Target: Ner winged helix-turn-helix DNA-binding domain-containing protein, from bacteria

Target sequence: MATLQPPKKDAERRAWIKYQLELRGYNFASIARELGVDRSAPKSVFSKHYPKMERAIAERLGLTAEELWPERYPTGEQITRKRRSRQ

Starting binder sequence: SSIKEEMRKIKEKRLDKILFKGLEILDMMEDGFENEIDKLNISDKEKEELYEKVQKTFLEMGKALHKIRNELLNA

All structures and binding changes here are computed, coming from a model's assessment of each variant's interface rather than from measurement.

## Step 1

What does Leu59→Met do in the binder's second helix?

Prediction: It brings a loss. Leucine packs against the target's Tyr19, Glu22 and Leu23, whereas the methionine variant cannot be placed reliably. A flexible chain may fit this patch less well. The starting binder remains the working design.

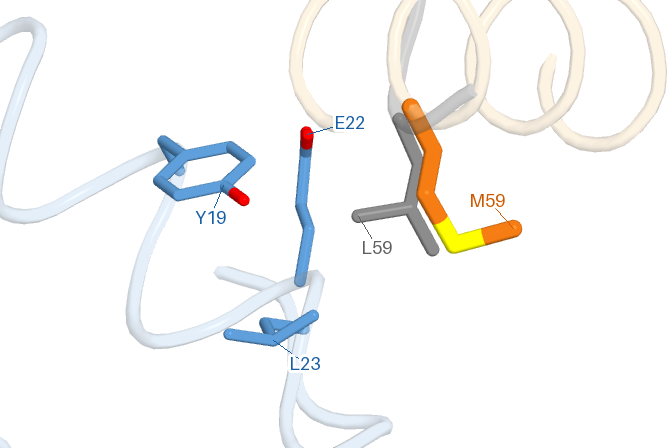
Leu59→Met overlaid on the earlier pose, with the old side chain gray, the new one orange, and target Tyr19, Glu22 and Leu23 blue. Here and below, any dashes link polar atoms that lie close in one sampled model; the text counts only contacts that most of the models share.

## Step 2

How does Glu24→Lys fare in the first helix?

Prediction: It is harmless. Glutamate touches target Ala11 and lies near the similarly charged Glu12; lysine touches both. Removing the apparent repulsion earns nothing, so Glu24 stays.

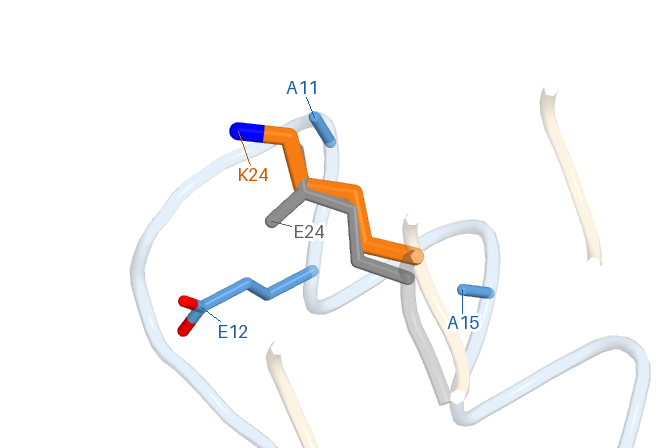
Glu24→Lys beside target Ala11, Glu12 and Ala15.

## Step 3

What follows from Glu48→Asp in the second helix?

Prediction: A gain. Both acids form a salt bridge with target Arg39, so the contacts do not explain the advantage of the shorter one. Asp48 enters the working design.

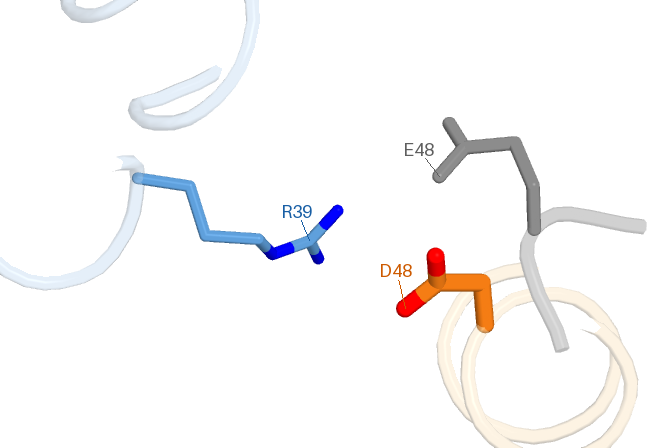
Glu48→Asp with target Arg39.

## Step 4

How does the second helix respond to Gly62→Met?

Prediction: The variant binds more weakly in the model. Glycine only grazes target Tyr19. Methionine packs against it, but binder Leu23 loses its own contact with that ring, which suggests crowding. A new salt bridge from binder Glu34 to target Lys43 does not compensate, and Gly62 stays.

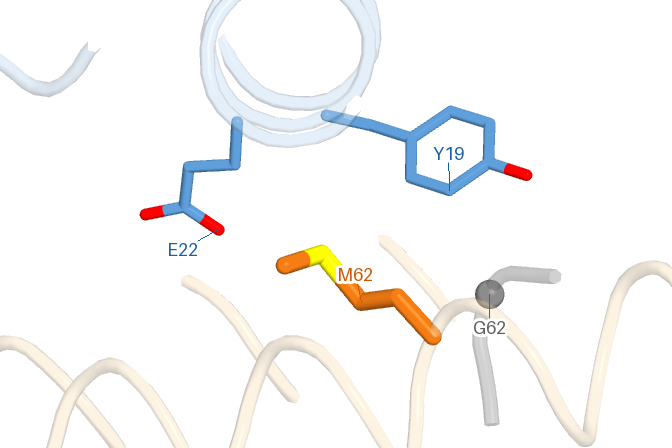
Gly62→Met near target Tyr19 and Glu22.

## Step 5

What is the effect of Lys63→Phe, one residue along?

Prediction: A large loss. Lysine rests against target Leu23, presumably through its hydrocarbon stem, while phenylalanine leaves the binding pose uncertain. A rigid ring may not fit where a slender chain does. Lys63 is retained.

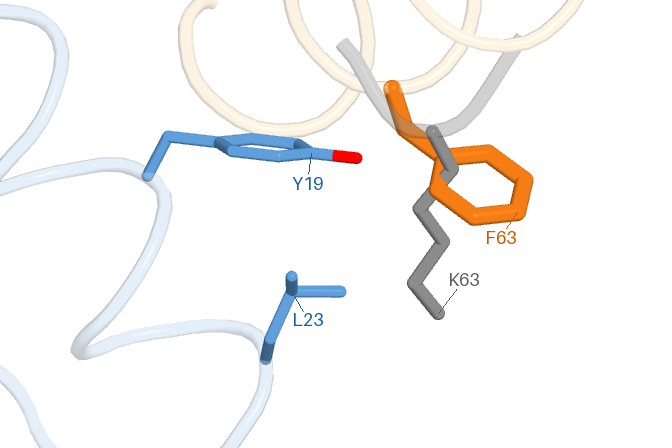
Lys63→Phe with target Tyr19 and Leu23.

## Step 6

What happens with Lys9→Ala, early in the first helix?

Prediction: Essentially nothing changes. Neither side chain makes lasting contact with the target, and the working design keeps lysine.

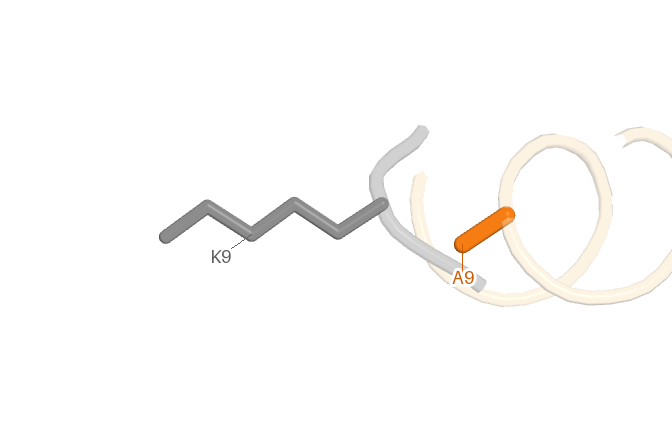
Lys9→Ala, with no target residue close enough to draw.

## Step 7

How does Ile18→Pro + Leu59→Phe, one substitution in each helix, compare?

Prediction: It is far inferior by the score, and no dependable pose emerges. Binder Ile18 has no stable target contact, while Leu59 sits on the target's Tyr19, Glu22 and Leu23. Proline could disrupt the first helix, but this pair alone cannot assign blame. Neither substitution is carried forward.

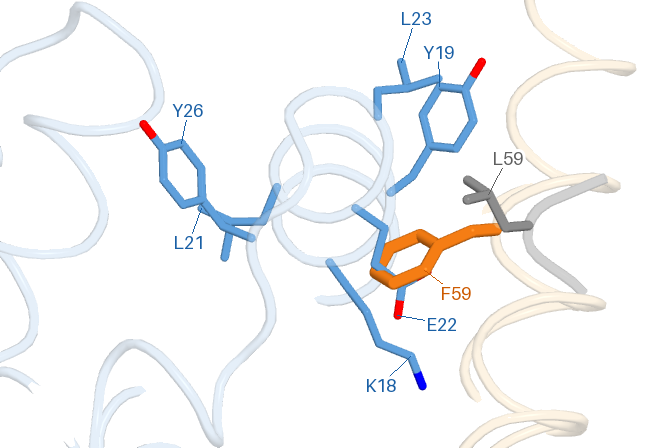
Leu59→Phe overlaid on the earlier pose, with target residues including Tyr19, Glu22 and Leu23.

## Step 8

What comes of Leu19→Phe + His66→Gln, again one in each helix?

Prediction: The binder is expected to bind more tightly. Leu19 only brushes target Leu4, whereas Phe19 packs against target Tyr19. Gln66 preserves histidine's hydrogen bond and packing with that tyrosine. Binder Leu23 gains contact with target Trp16, although Asp48 loses its bridge to target Arg39.

Fuller packing around the target's aromatic rings may explain the gain, but neither substitution can be credited separately. Both join the working design.

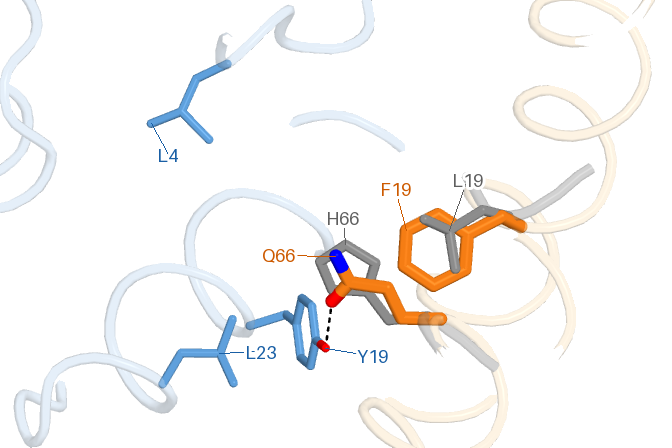
Leu19→Phe + His66→Gln with target Leu4, Tyr19 and Leu23.

## Step 9

Where does Leu59→Val leave the design?

Prediction: About level. The smaller hydrophobic side chain still reaches the target's Tyr19, Glu22 and Leu23. Binder Gln55 adds packing against target Glu22 and a hydrogen bond to the backbone of target Tyr26, without a net benefit. Leu59 stays.

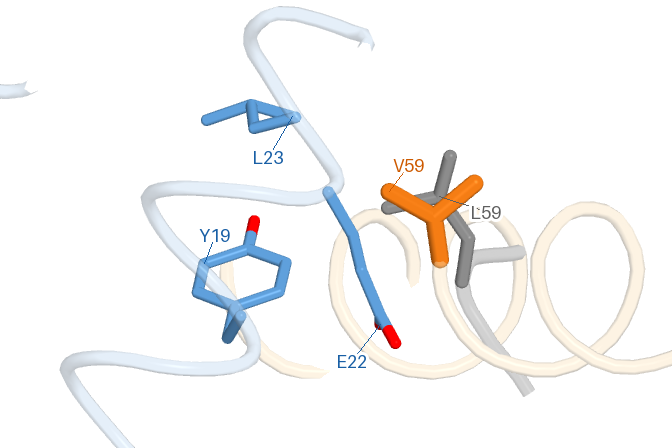
Leu59→Val against target Tyr19, Glu22 and Leu23.

## Step 10

What does Leu59→Pro + Gln66→Glu do to the second helix's interface?

Prediction: The pair is harmful. Proline keeps contact with target Glu22 but gives up Tyr19 and Leu23, while Glu66 maintains glutamine's hydrogen bond and packing with target Tyr19. Lost packing and helix strain make proline the likelier cause, though it is not tested alone. Both are discarded.

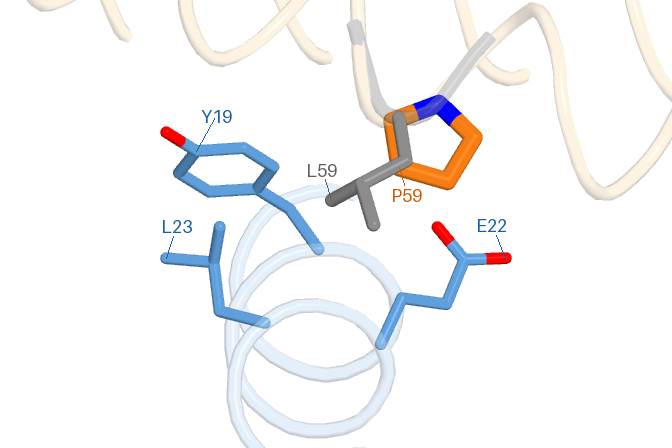
Leu59→Pro with target Tyr19, Glu22 and Leu23.

## Step 11

How does Leu59→Phe fare by itself?

Prediction: It is superior by the score. Phenylalanine keeps leucine's contacts with target Tyr19, Glu22 and Leu23, and binder Lys63 now also reaches that tyrosine. A broad, nonpolar ring plausibly covers the patch better. This points toward proline as the problem in step 7, although the design has changed since then. Phe59 joins the working design.

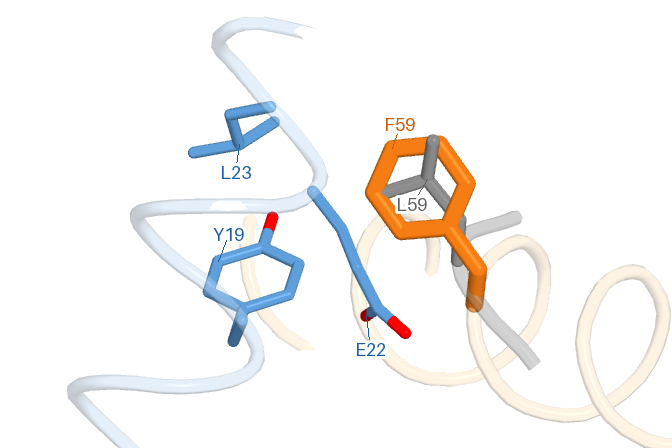
Leu59→Phe against target Tyr19, Glu22 and Leu23.

## Step 12

What does Lys9→Ala do in this updated design?

Prediction: It is neutral again. Neither residue engages the target consistently, so position 9 appears to lie outside the interface. Lysine remains.

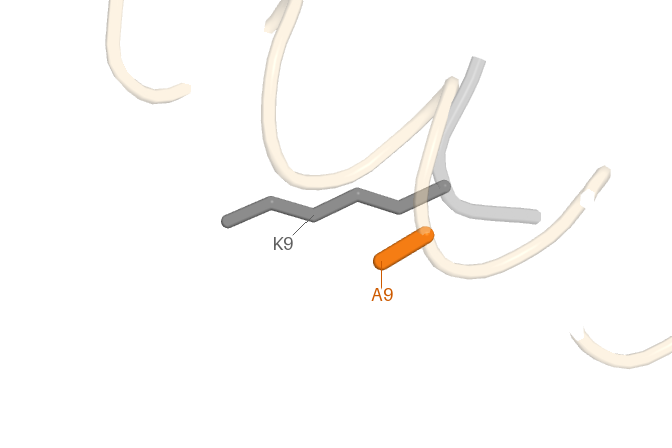
Lys9→Ala, with no target residue within drawing range.

## Step 13

What is the result of Phe59→Asn?

Prediction: Modelled binding is much weaker. Asparagine only skims the three target residues that phenylalanine covers, Tyr19, Glu22 and Leu23, and binder Lys63 loses its contact with the tyrosine. A small polar amide seems poorly suited to this largely hydrophobic surface. Phe59 is kept.

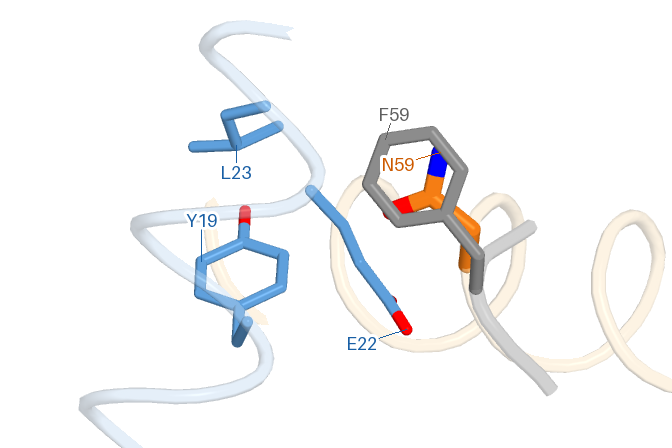
Phe59→Asn near target Tyr19, Glu22 and Leu23.

## Step 14

How does the first helix take Phe20→Leu + Glu30→Met?

Prediction: Together they are harmless. Leu20 keeps phenylalanine's contacts with target Pro7, Glu12 and Trp16. Met30 has no lasting partner, giving up both a salt bridge to target Lys18 and an unfavorable proximity to target Glu22.

Elsewhere, binder Asp27, Glu34 and Asp48 gain contacts with target Lys18, Lys43 and Arg39, respectively. Binder Lys21 and Glu24 lose contacts with target Glu12, and binder Leu23 leaves target Trp16. These shifts may cancel out. Neither substitution is adopted.

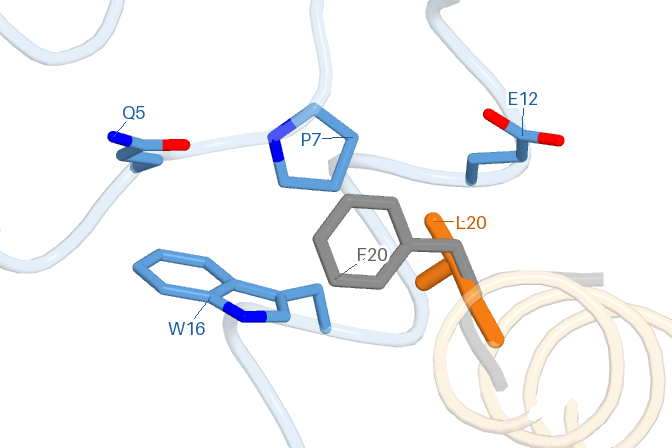
Phe20→Leu with target Gln5, Pro7, Glu12 and Trp16.

## Step 15

What follows from Lys21→Tyr in the first helix?

Prediction: A loss. Lysine forms a salt bridge with target Glu12, which tyrosine hardly touches. The contacts alone cannot say whether the missing charge or the added ring is responsible. Lys21 stays.

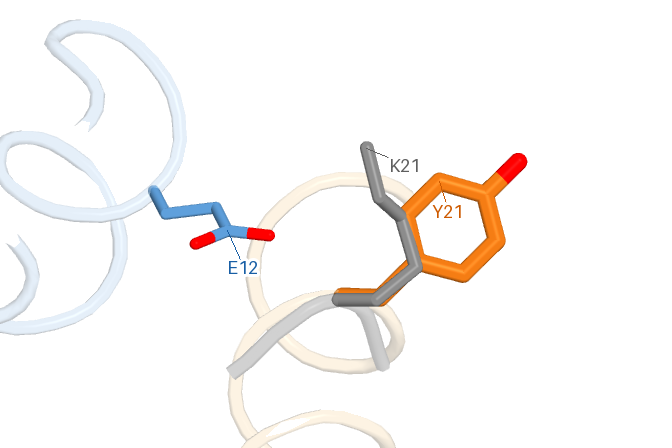
Lys21→Tyr near target Glu12.

## Step 16

And what about Lys21→Val?

Prediction: There is no appreciable change. Valine also gives up the bridge and scarcely reaches target Glu12. The bridge therefore seems dispensable, and tyrosine's penalty more likely comes from its bulk or shape. The working design keeps lysine.

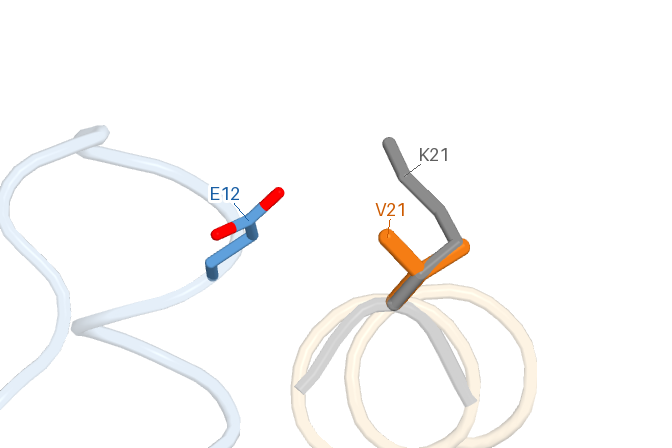
Lys21→Val near target Glu12.

## Step 17

What does Leu23→Val do in the binder's first helix?

Prediction: It is very harmful. Leucine packs against target Trp16 and Tyr19, and with valine the model finds no convincing pose. Valine is shorter and less favorable in helices, so it may fail to reach the rings or may unsettle the helix. Leucine is retained.

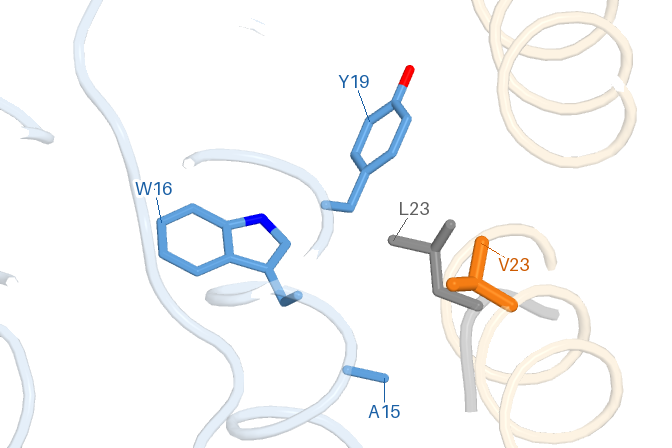
Binder Leu23→Val overlaid on the earlier pose, with target Ala15, Trp16 and Tyr19.

## Step 18

How does Phe59→Tyr compare?

Prediction: It is inferior by the score. Both rings contact target Tyr19, Glu22 and Leu23, so the contacts offer no clear explanation. The added hydroxyl may be costly to bury here. Phe59 stays.

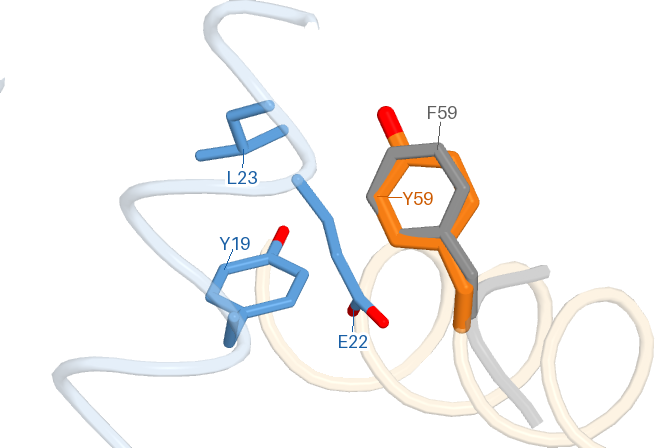
Phe59→Tyr against target Tyr19, Glu22 and Leu23.

## Step 19

What happens with Gln66→Glu on its own?

Prediction: Modelled binding holds steady. Glutamate, like glutamine, packs against target Tyr19 and hydrogen-bonds to it. Tolerance of the charge supports proline as the cause of the loss in step 10. Gln66 remains.

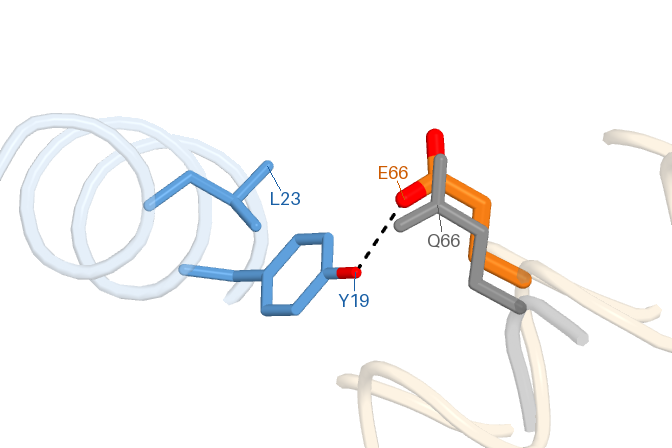
Gln66→Glu with target Tyr19 and Leu23.

## What the predictions favor

The best design is the one from step 11, carrying Leu19→Phe + Glu48→Asp + Leu59→Phe + His66→Gln. It is predicted to bind far more tightly than the starting binder, with a confidently modelled interface.

Final sequence: SSIKEEMRKIKEKRLDKIFFKGLEILDMMEDGFENEIDKLNISDKEKDELYEKVQKTFFEMGKALQKIRNELLNA

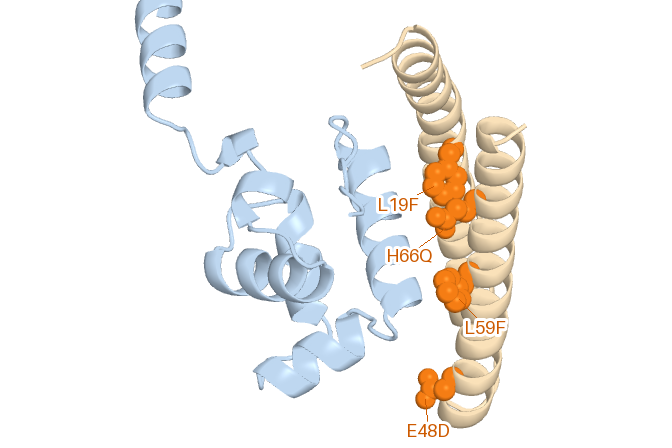
The final complex, with the target pale blue, the binder pale orange, and side chains that differ from the start as orange spheres.

The predictions favor close packing around target Tyr19, supplied by binder Phe19, Leu23, Phe59, Lys63 and Gln66. Position 59 does best with phenylalanine, ahead of leucine or valine. Position 23 favors leucine, which also reaches target Trp16. Lysine suits position 63, and position 66 accepts glutamine or glutamate as a hydrogen-bonding partner. Binder Phe20 extends the packing to target Pro7 and Trp16, with leucine tolerated there in a paired substitution.

Charges at the edge seem more negotiable: the salt bridges from binder Lys21 and Glu30 can be lost without a net predicted cost, and Asp48 has none in the final model. Binder Asp27 pairs with target Arg14 and Lys18, but its importance is untested.

The predictions argue against methionine, asparagine or tyrosine at binder position 59, valine at 23, tyrosine at 21, methionine at 62, phenylalanine at 63, and probably proline within either helix.